The target is a methyltransferase family protein from Anaerospora, possibly a single domain of it.

Target sequence: MNDLSNSPRKLMRMVQVYKETQILFMAIKMNLFSYLTDFSYAEKLAQDLNWDTAEVKNCLERLVLAGLLEKQGNTYRNTPEAEQFLNCNSASYLGSYLRCWERNDCSVQLVGNKIK

Starting antibody Fv, with heavy (H:) and light (L:) chains each numbered sequentially: VH: DVQLVESGGGLVQPGGSRKLSCSASGFTSSNNVIHWVRQAPEKGLEWVAYIIDGVPFLYYADTVKGRFTISRDDPKNTLFLQMTSLRSEDTAMYYCVRVFLEGRHQWFFFWGQGTTLTVSS VL: DIVMTQATSSVPVTPGESVSISCRSSKSPPDPNPNNNPYWFLQRPGQSPQLLIYRTSNRTSGVPDRFSGSGSGTAFTLTISRLEAEDVGVYYCMQVFKQIFTFGAGTKLELK

Folding the sequences together gives this model.
Amino acid sequence: MNDLSNSPRKLMRMVQVYKETQILFMAIKMNLFSYLTDFSYAEKLAQDLNWDTAEVKNCLERLVLAGLLEKQGNTYRNTPEAEQFLNCNSASYLGSYLRCWERNDCSVQLVGNKIK
Amino acid sequence: DVQLVESGGGLVQPGGSRKLSCSASGFTSSNNVIHWVRQAPEKGLEWVAYIIDGVPFLYYADTVKGRFTISRDDPKNTLFLQMTSLRSEDTAMYYCVRVFLEGRHQWFFFWGQGTTLTVSS
Amino acid sequence: DIVMTQATSSVPVTPGESVSISCRSSKSPPDPNPNNNPYWFLQRPGQSPQLLIYRTSNRTSGVPDRFSGSGSGTAFTLTISRLEAEDVGVYYCMQVFKQIFTFGAGTKLELK
């Protein structure tokens, strides 16, 4: 006899991705990644951002789990991907595009490929 | 051997159109970020436009927005700059510039040789 | 809008001397690291620009150590010690913010 049971696994992954995306958008809004080219403590970052230390540490830990930060002891820094695309001083900055989805305002140019 | 080659310049009448090409070779990275930068005769450098490979995101300088459009032909690894409603102030050498970050600190800028657009009666 | 100002448009030079080129930004990007900008390019006659210095003071591979960059916040300097004839050309500073390049107007070094 076949045992056909459903799993909520796909639904829970969608919820997890939504929660990770919310943390990503907050981090981009607060310009968090521009402070993390080199390893930094959560306490110093909280001072630099004028942001609650417990909230910053929670954000940092969740970004480590999402694969956007590295942790060494009690310090954090950008992964190479985060540095390249999420530091506001990057020549490859992508944060403006990502934030247009948060603001429900994608008036930033998206034209290129449609002309072909 | 890494190379960027621009082409498609030349003489164009005001109000006309032109399509510039940027061909890349020797790049093995999937992480392609390309800028267009121009230089008017005996003038400085001006940023024009930007594209990230694999992301539907293009960004243009205000001076060219609405008139210039970037497109790409991924199989040919070629980027195009379609220019319309050309003005005399668009006369310039046009460069494509590939940027690359190694690790977290070292930026590389690869410039093509440029292609000259002249907008004149 | 950010404006990069190179107040001096041309500097006559003699090989062997030291020369400094100044660049000023109208404002810093929101960034705690004062060393993220600027970039310095040299454009020799008839050539494409080449990167000399990235992120304030870092020399690109192959750039001689007579080139040095310094500064913080909004005021930046490129210094060339013991200038050589091959160092003539136009020097541009540039600031990067959110994928946009903002160039200074350039400072031309030319032999007396």

Every structure, gain, loss and unchanged result described here comes from computation rather than measurement.

The first candidate, H:Phe57→Ser in CDR-H2, is predicted to bind better than the starting design. Serine keeps the phenylalanine's contact with target Tyr97, and nearby H:Tyr59 now packs against target Ser96. Removing the bulky ring may let this loop settle more closely on the helix. The candidate becomes the baseline, the best design so far, on which further substitutions are made.

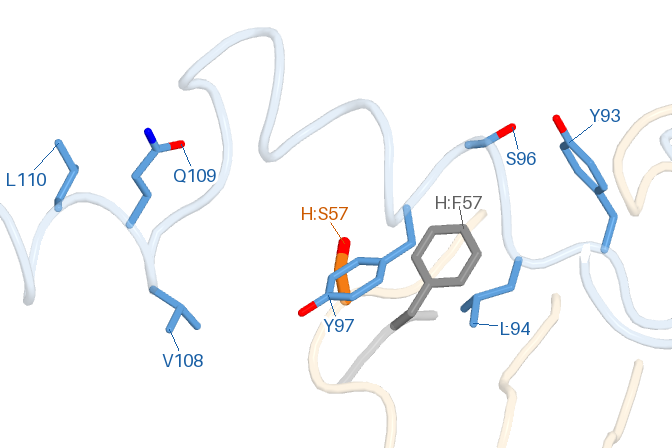
H:Phe57→Ser near target Leu94, Ser96 and Tyr97, with the old side chain gray, the new one orange and target residues blue. Here and below, any dashes link polar atoms that lie close in one sampled model; the text follows the consensus of the predictions, so the two can differ.

L:Gln99→Leu, in CDR-L3, brings a large predicted loss. Glutamine hydrogen-bonds to target Ser96, whereas leucine packs against Ser92 and Leu94, and the binder shifts. New packing appears elsewhere, but H:His35 and H:Tyr50 lose their hydrogen bonds to the target backbone at Ala91 and Tyr93. The branched, nonpolar side chain seems to fit only at the expense of these anchors, and the baseline stands.

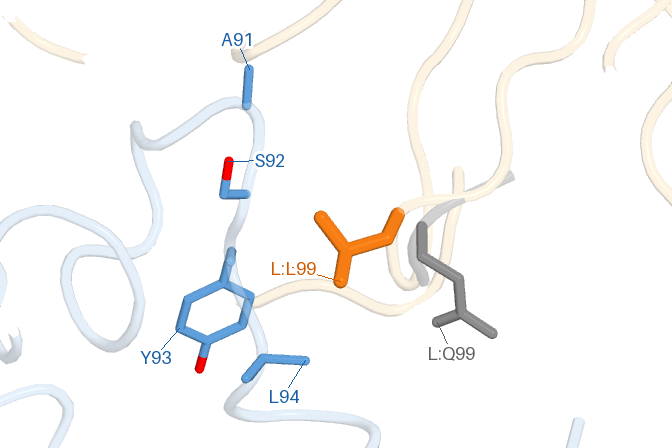
L:Gln99→Leu beside target Ala91 to Leu94, with the old binder laid onto the new pose.

With H:His35→Asp in CDR-H1, the antibody is predicted to bind far worse. Histidine hydrogen-bonds to the backbone of target Ala91, while the aspartate candidate yields no reliable pose from which to read contacts. A shorter, negatively charged side chain may be unable to replace that bond. Histidine stays.

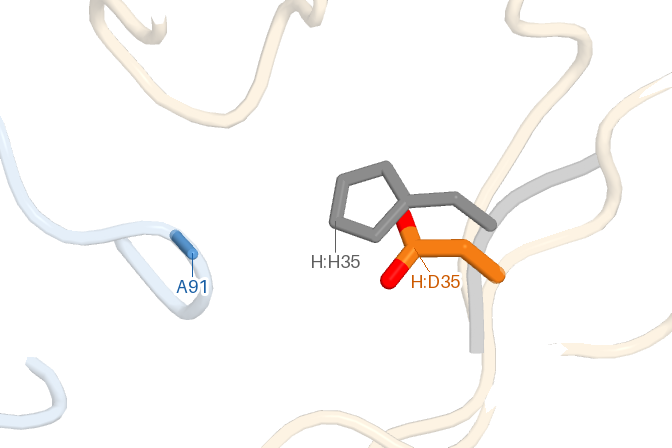
H:His35→Asp with target Ala91.

L:Pro32→Tyr, in CDR-L1, leaves predicted binding about the same. Proline rests on target Ser34 and Tyr35; tyrosine rests on Asn31 and hydrogen-bonds to Tyr35 through its own backbone. Meanwhile, L:Pro30 and L:Asp31 lose hydrogen bonds to target Asn31 and Asn89, so the changes may cancel. Like any neutral substitution, it is not carried forward.

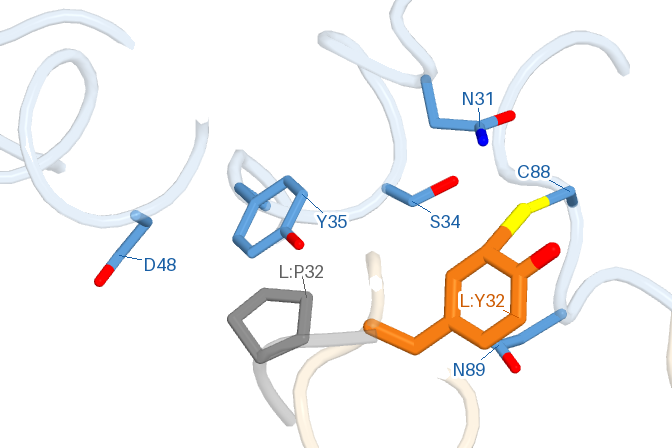
L:Pro32→Tyr near target Asn31, Ser34 and Tyr35.

A large predicted loss follows H:Arg104→Lys in CDR-H3. Arginine forms a salt bridge with target Glu70, hydrogen-bonds to the Asn78 backbone and packs against Arg77, Pro80 and Glu83. Lysine trades all this for a salt bridge with Asp38, yet remains near the like charge of Arg77. Positive charge alone appears insufficient: the site probably needs the broad, flat guanidinium group with its several hydrogen-bond donors. Arginine is retained.

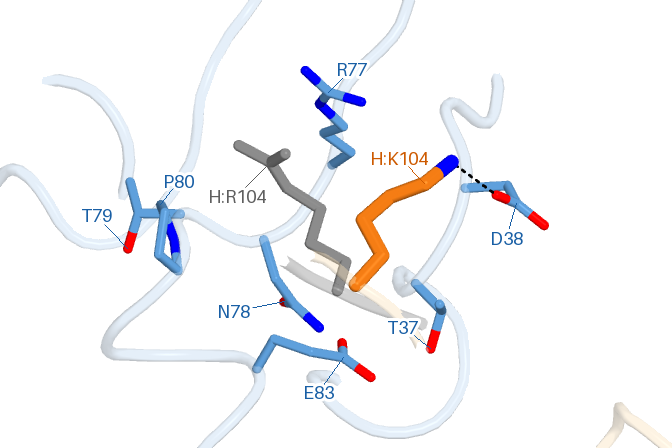
H:Arg104→Lys among target Asp38, Arg77, Asn78, Pro80 and Glu83.

Next door, H:His105→Tyr makes no appreciable predicted difference. Both residues hydrogen-bond to target Asp38, and tyrosine also packs against it and Thr37. Either polar ring seems able to serve the carboxylate.

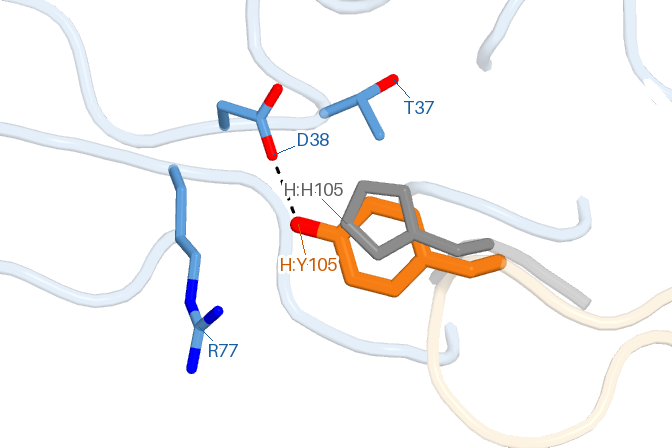
H:His105→Tyr beside target Thr37 and Asp38.

L:Gln99→Gly, in CDR-L3, brings a large predicted gain. The glutamine's hydrogen bond to target Ser96 gives way to one between the glycine backbone and the backbone of target Ser90. Glycine has no side chain and can adopt conformations that other residues resist, which probably lets the two loops meet directly. Taken with the leucine result, this suggests that close approach matters more here than side-chain contact. The new baseline carries both H:Ser57 and L:Gly99.

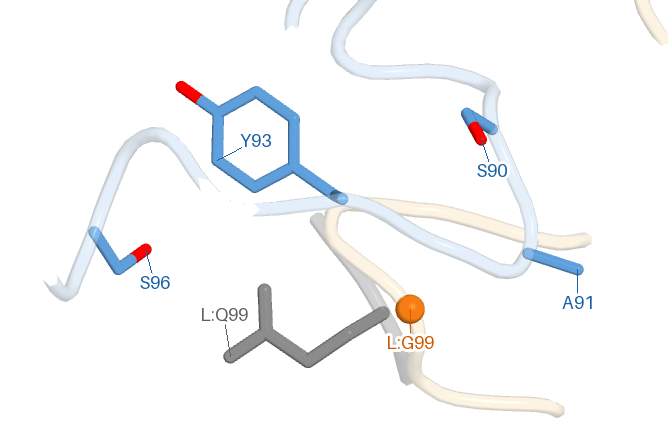
L:Gln99→Gly near target Ser90, Ala91, Tyr93 and Ser96.

For L:Pro32→Asn, predicted binding is essentially unchanged. Asparagine gives up the proline's packing on target Tyr35 and finds no stable partner. However, L:Asp31 now lies against target Ser34 and Tyr35, and L:Pro30 against Cys88. As with tyrosine, CDR-L1 appears to compensate by redistributing its contacts.

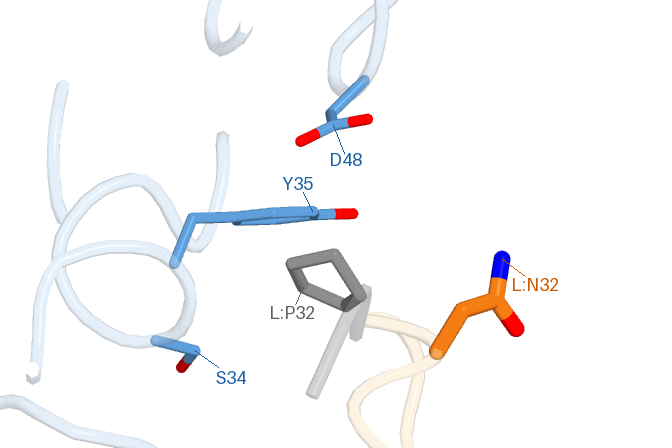
L:Pro32→Asn near target Ser34 and Tyr35.

The CDR-L2 substitution L:Arg55→Ile is neutral in the prediction. Arginine only grazes target Thr37, and isoleucine makes no lasting contact, although L:Val96 gains packing on target Asn89. A charge so peripheral probably contributes little.

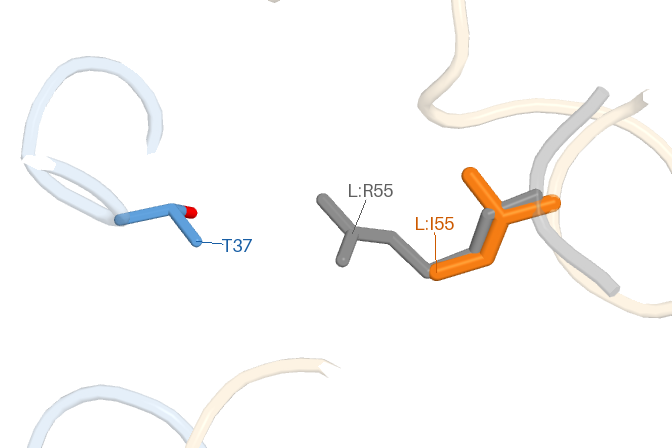
L:Arg55→Ile with target Thr37.

H:Tyr59→Ile, in CDR-H2, is predicted to bind about as well as the baseline. Tyrosine hydrogen-bonds to the backbone of target Tyr97, while isoleucine, lacking a polar group, merely brushes Ser96. That bond appears dispensable, perhaps because water can take its place.

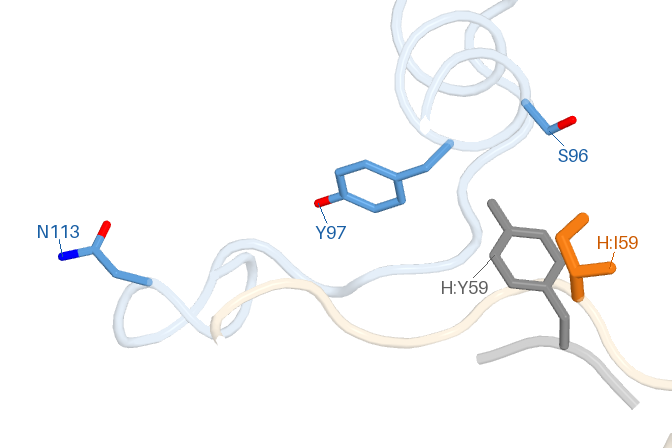
H:Tyr59→Ile near target Ser96 and Tyr97.

H:His35→Arg produces a predicted loss. Arginine preserves the hydrogen bond to the target Ala91 backbone, and H:Asn31 and H:Ile52 gain contacts with target Gln84 and Ser92. But H:Tyr50 and H:Tyr59 lose their bonds to the target backbone, and H:Val99 no longer packs on Ala91. The longer side chain probably crowds its neighbors. Since aspartate also falls short, the position seems to need a compact, uncharged donor, and histidine remains.

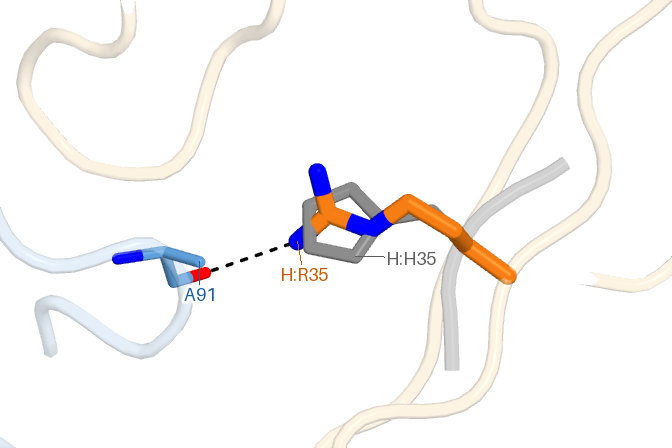
H:His35→Arg with target Ala91.

Lengthening a CDR-L1 amide through L:Asn37→Gln gives neither a predicted gain nor a loss. Asparagine scarcely reaches target Asn89, whereas glutamine hydrogen-bonds to it. The new bond may only repay the cost of shedding water and ordering a longer side chain.

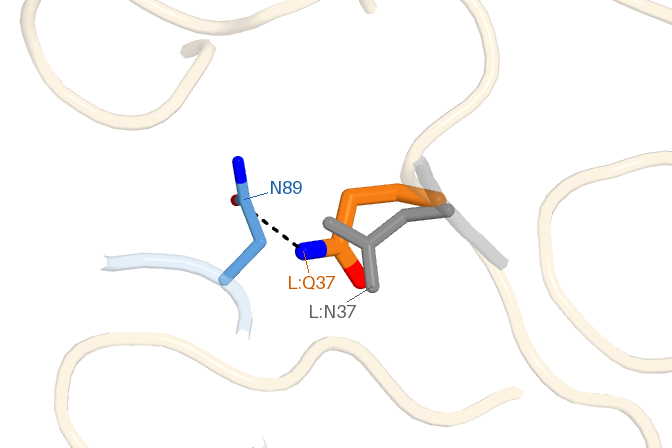
L:Asn37→Gln with target Asn89.

After L:Phe97→Leu in CDR-L3, predicted binding holds steady. Both side chains pack against target Cys88, suggesting that nonpolar contact is enough and an aromatic ring is optional.

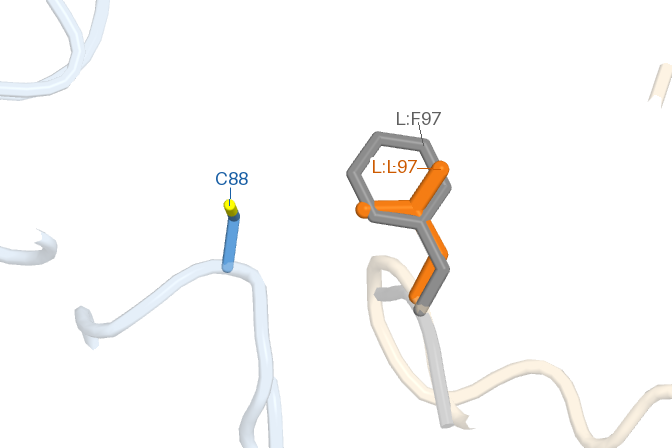
L:Phe97→Leu with target Cys88.

H:Pro56→Phe, in CDR-H2, is also level with the baseline in predicted binding. Proline lies against target Tyr97, but phenylalanine finds no consistent contact. In addition, H:Val55 loses its packing on target Leu94, and H:Tyr59 its bond to the Tyr97 backbone. The contacts do not explain why these losses cost so little.

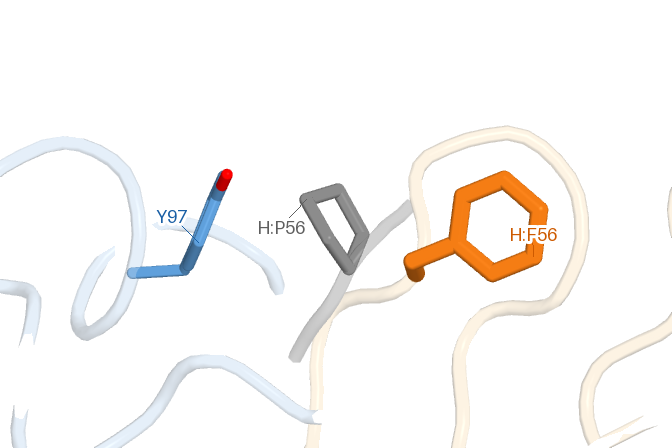
H:Pro56→Phe with target Tyr97.

The neighboring substitution H:Val55→Ile has no clear predicted effect. Isoleucine covers target Leu94 and Tyr97 just as valine does, while H:Ser57 loses touch with Tyr97. The extra carbon seems to be accommodated without benefit.

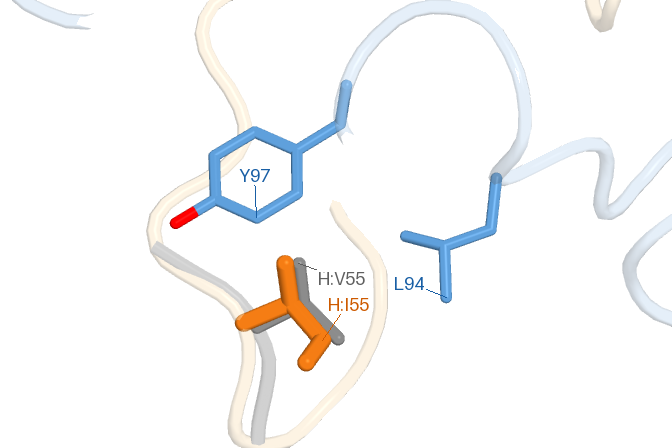
H:Val55→Ile beside target Leu94 and Tyr97.

With L:Asn36→Arg in CDR-L1, the prediction again stays about the same. Arginine keeps the asparagine's packing on target Asn89 and adds hydrogen bonds to Thr37 and the Ser34 backbone. Such bonds from a flexible side chain may offer little over those it makes with water.

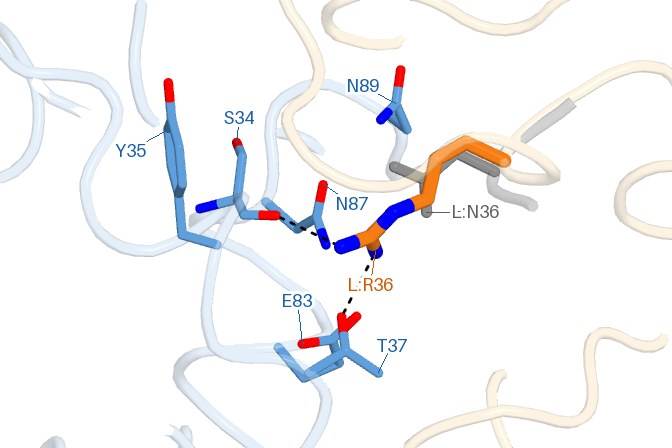
L:Asn36→Arg near target Ser34, Thr37 and Asn89.

H:Val55→Ala is predicted to bind much as the baseline does. Valine packs against target Leu94 and Tyr97, whereas alanine makes only glancing contact with Leu94. With both larger and smaller side chains tolerated, this packing appears to carry little weight.

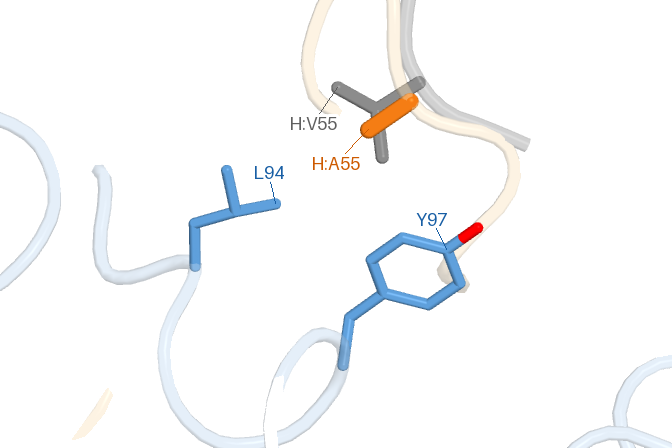
H:Val55→Ala beside target Leu94 and Tyr97.

The best design overall combines H:Phe57→Ser and L:Gln99→Gly. It is predicted to bind far better than the starting antibody, and its interface is modeled with confidence.

Final sequence: VH: DVQLVESGGGLVQPGGSRKLSCSASGFTSSNNVIHWVRQAPEKGLEWVAYIIDGVPSLYYADTVKGRFTISRDDPKNTLFLQMTSLRSEDTAMYYCVRVFLEGRHQWFFFWGQGTTLTVSS VL: DIVMTQATSSVPVTPGESVSISCRSSKSPPDPNPNNNPYWFLQRPGQSPQLLIYRTSNRTSGVPDRFSGSGSGTAFTLTISRLEAEDVGVYYCMQVFKGIFTFGAGTKLELK

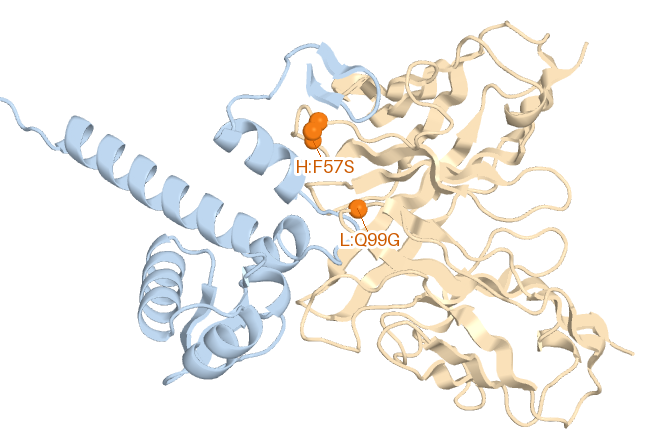
The final complex, with the target pale blue, the binder pale orange and the substituted positions H:Ser57 and L:Gly99 as orange spheres.

The predictions favor a binder that fits closely against the target loop from Cys88 to Tyr93 and recognizes its backbone. H:His35 bonds to Ala91, H:Tyr50 to Tyr93, L:Lys98 to Cys88 and L:Gly99 to Ser90, while H:Val99, H:Trp107, L:Val96 and L:Phe101 surround Ala91. Of these binder positions, only two are tested: H:35 does best with histidine, and L:99 with glycine. A second anchor, H:Arg104, spans target Glu70, Asn78 and Pro80 and appears to need arginine specifically. Beside target Tyr97, a small serine at H:57 is preferred to phenylalanine.

The changes to avoid are aspartate or arginine at H:35, lysine at H:104, and bulk at L:99, especially leucine. The tested positions in CDR-L1 and CDR-L2, along with H:55, H:56, H:59, H:105 and L:97, tolerate substitution, but extra contacts there bring no predicted gain.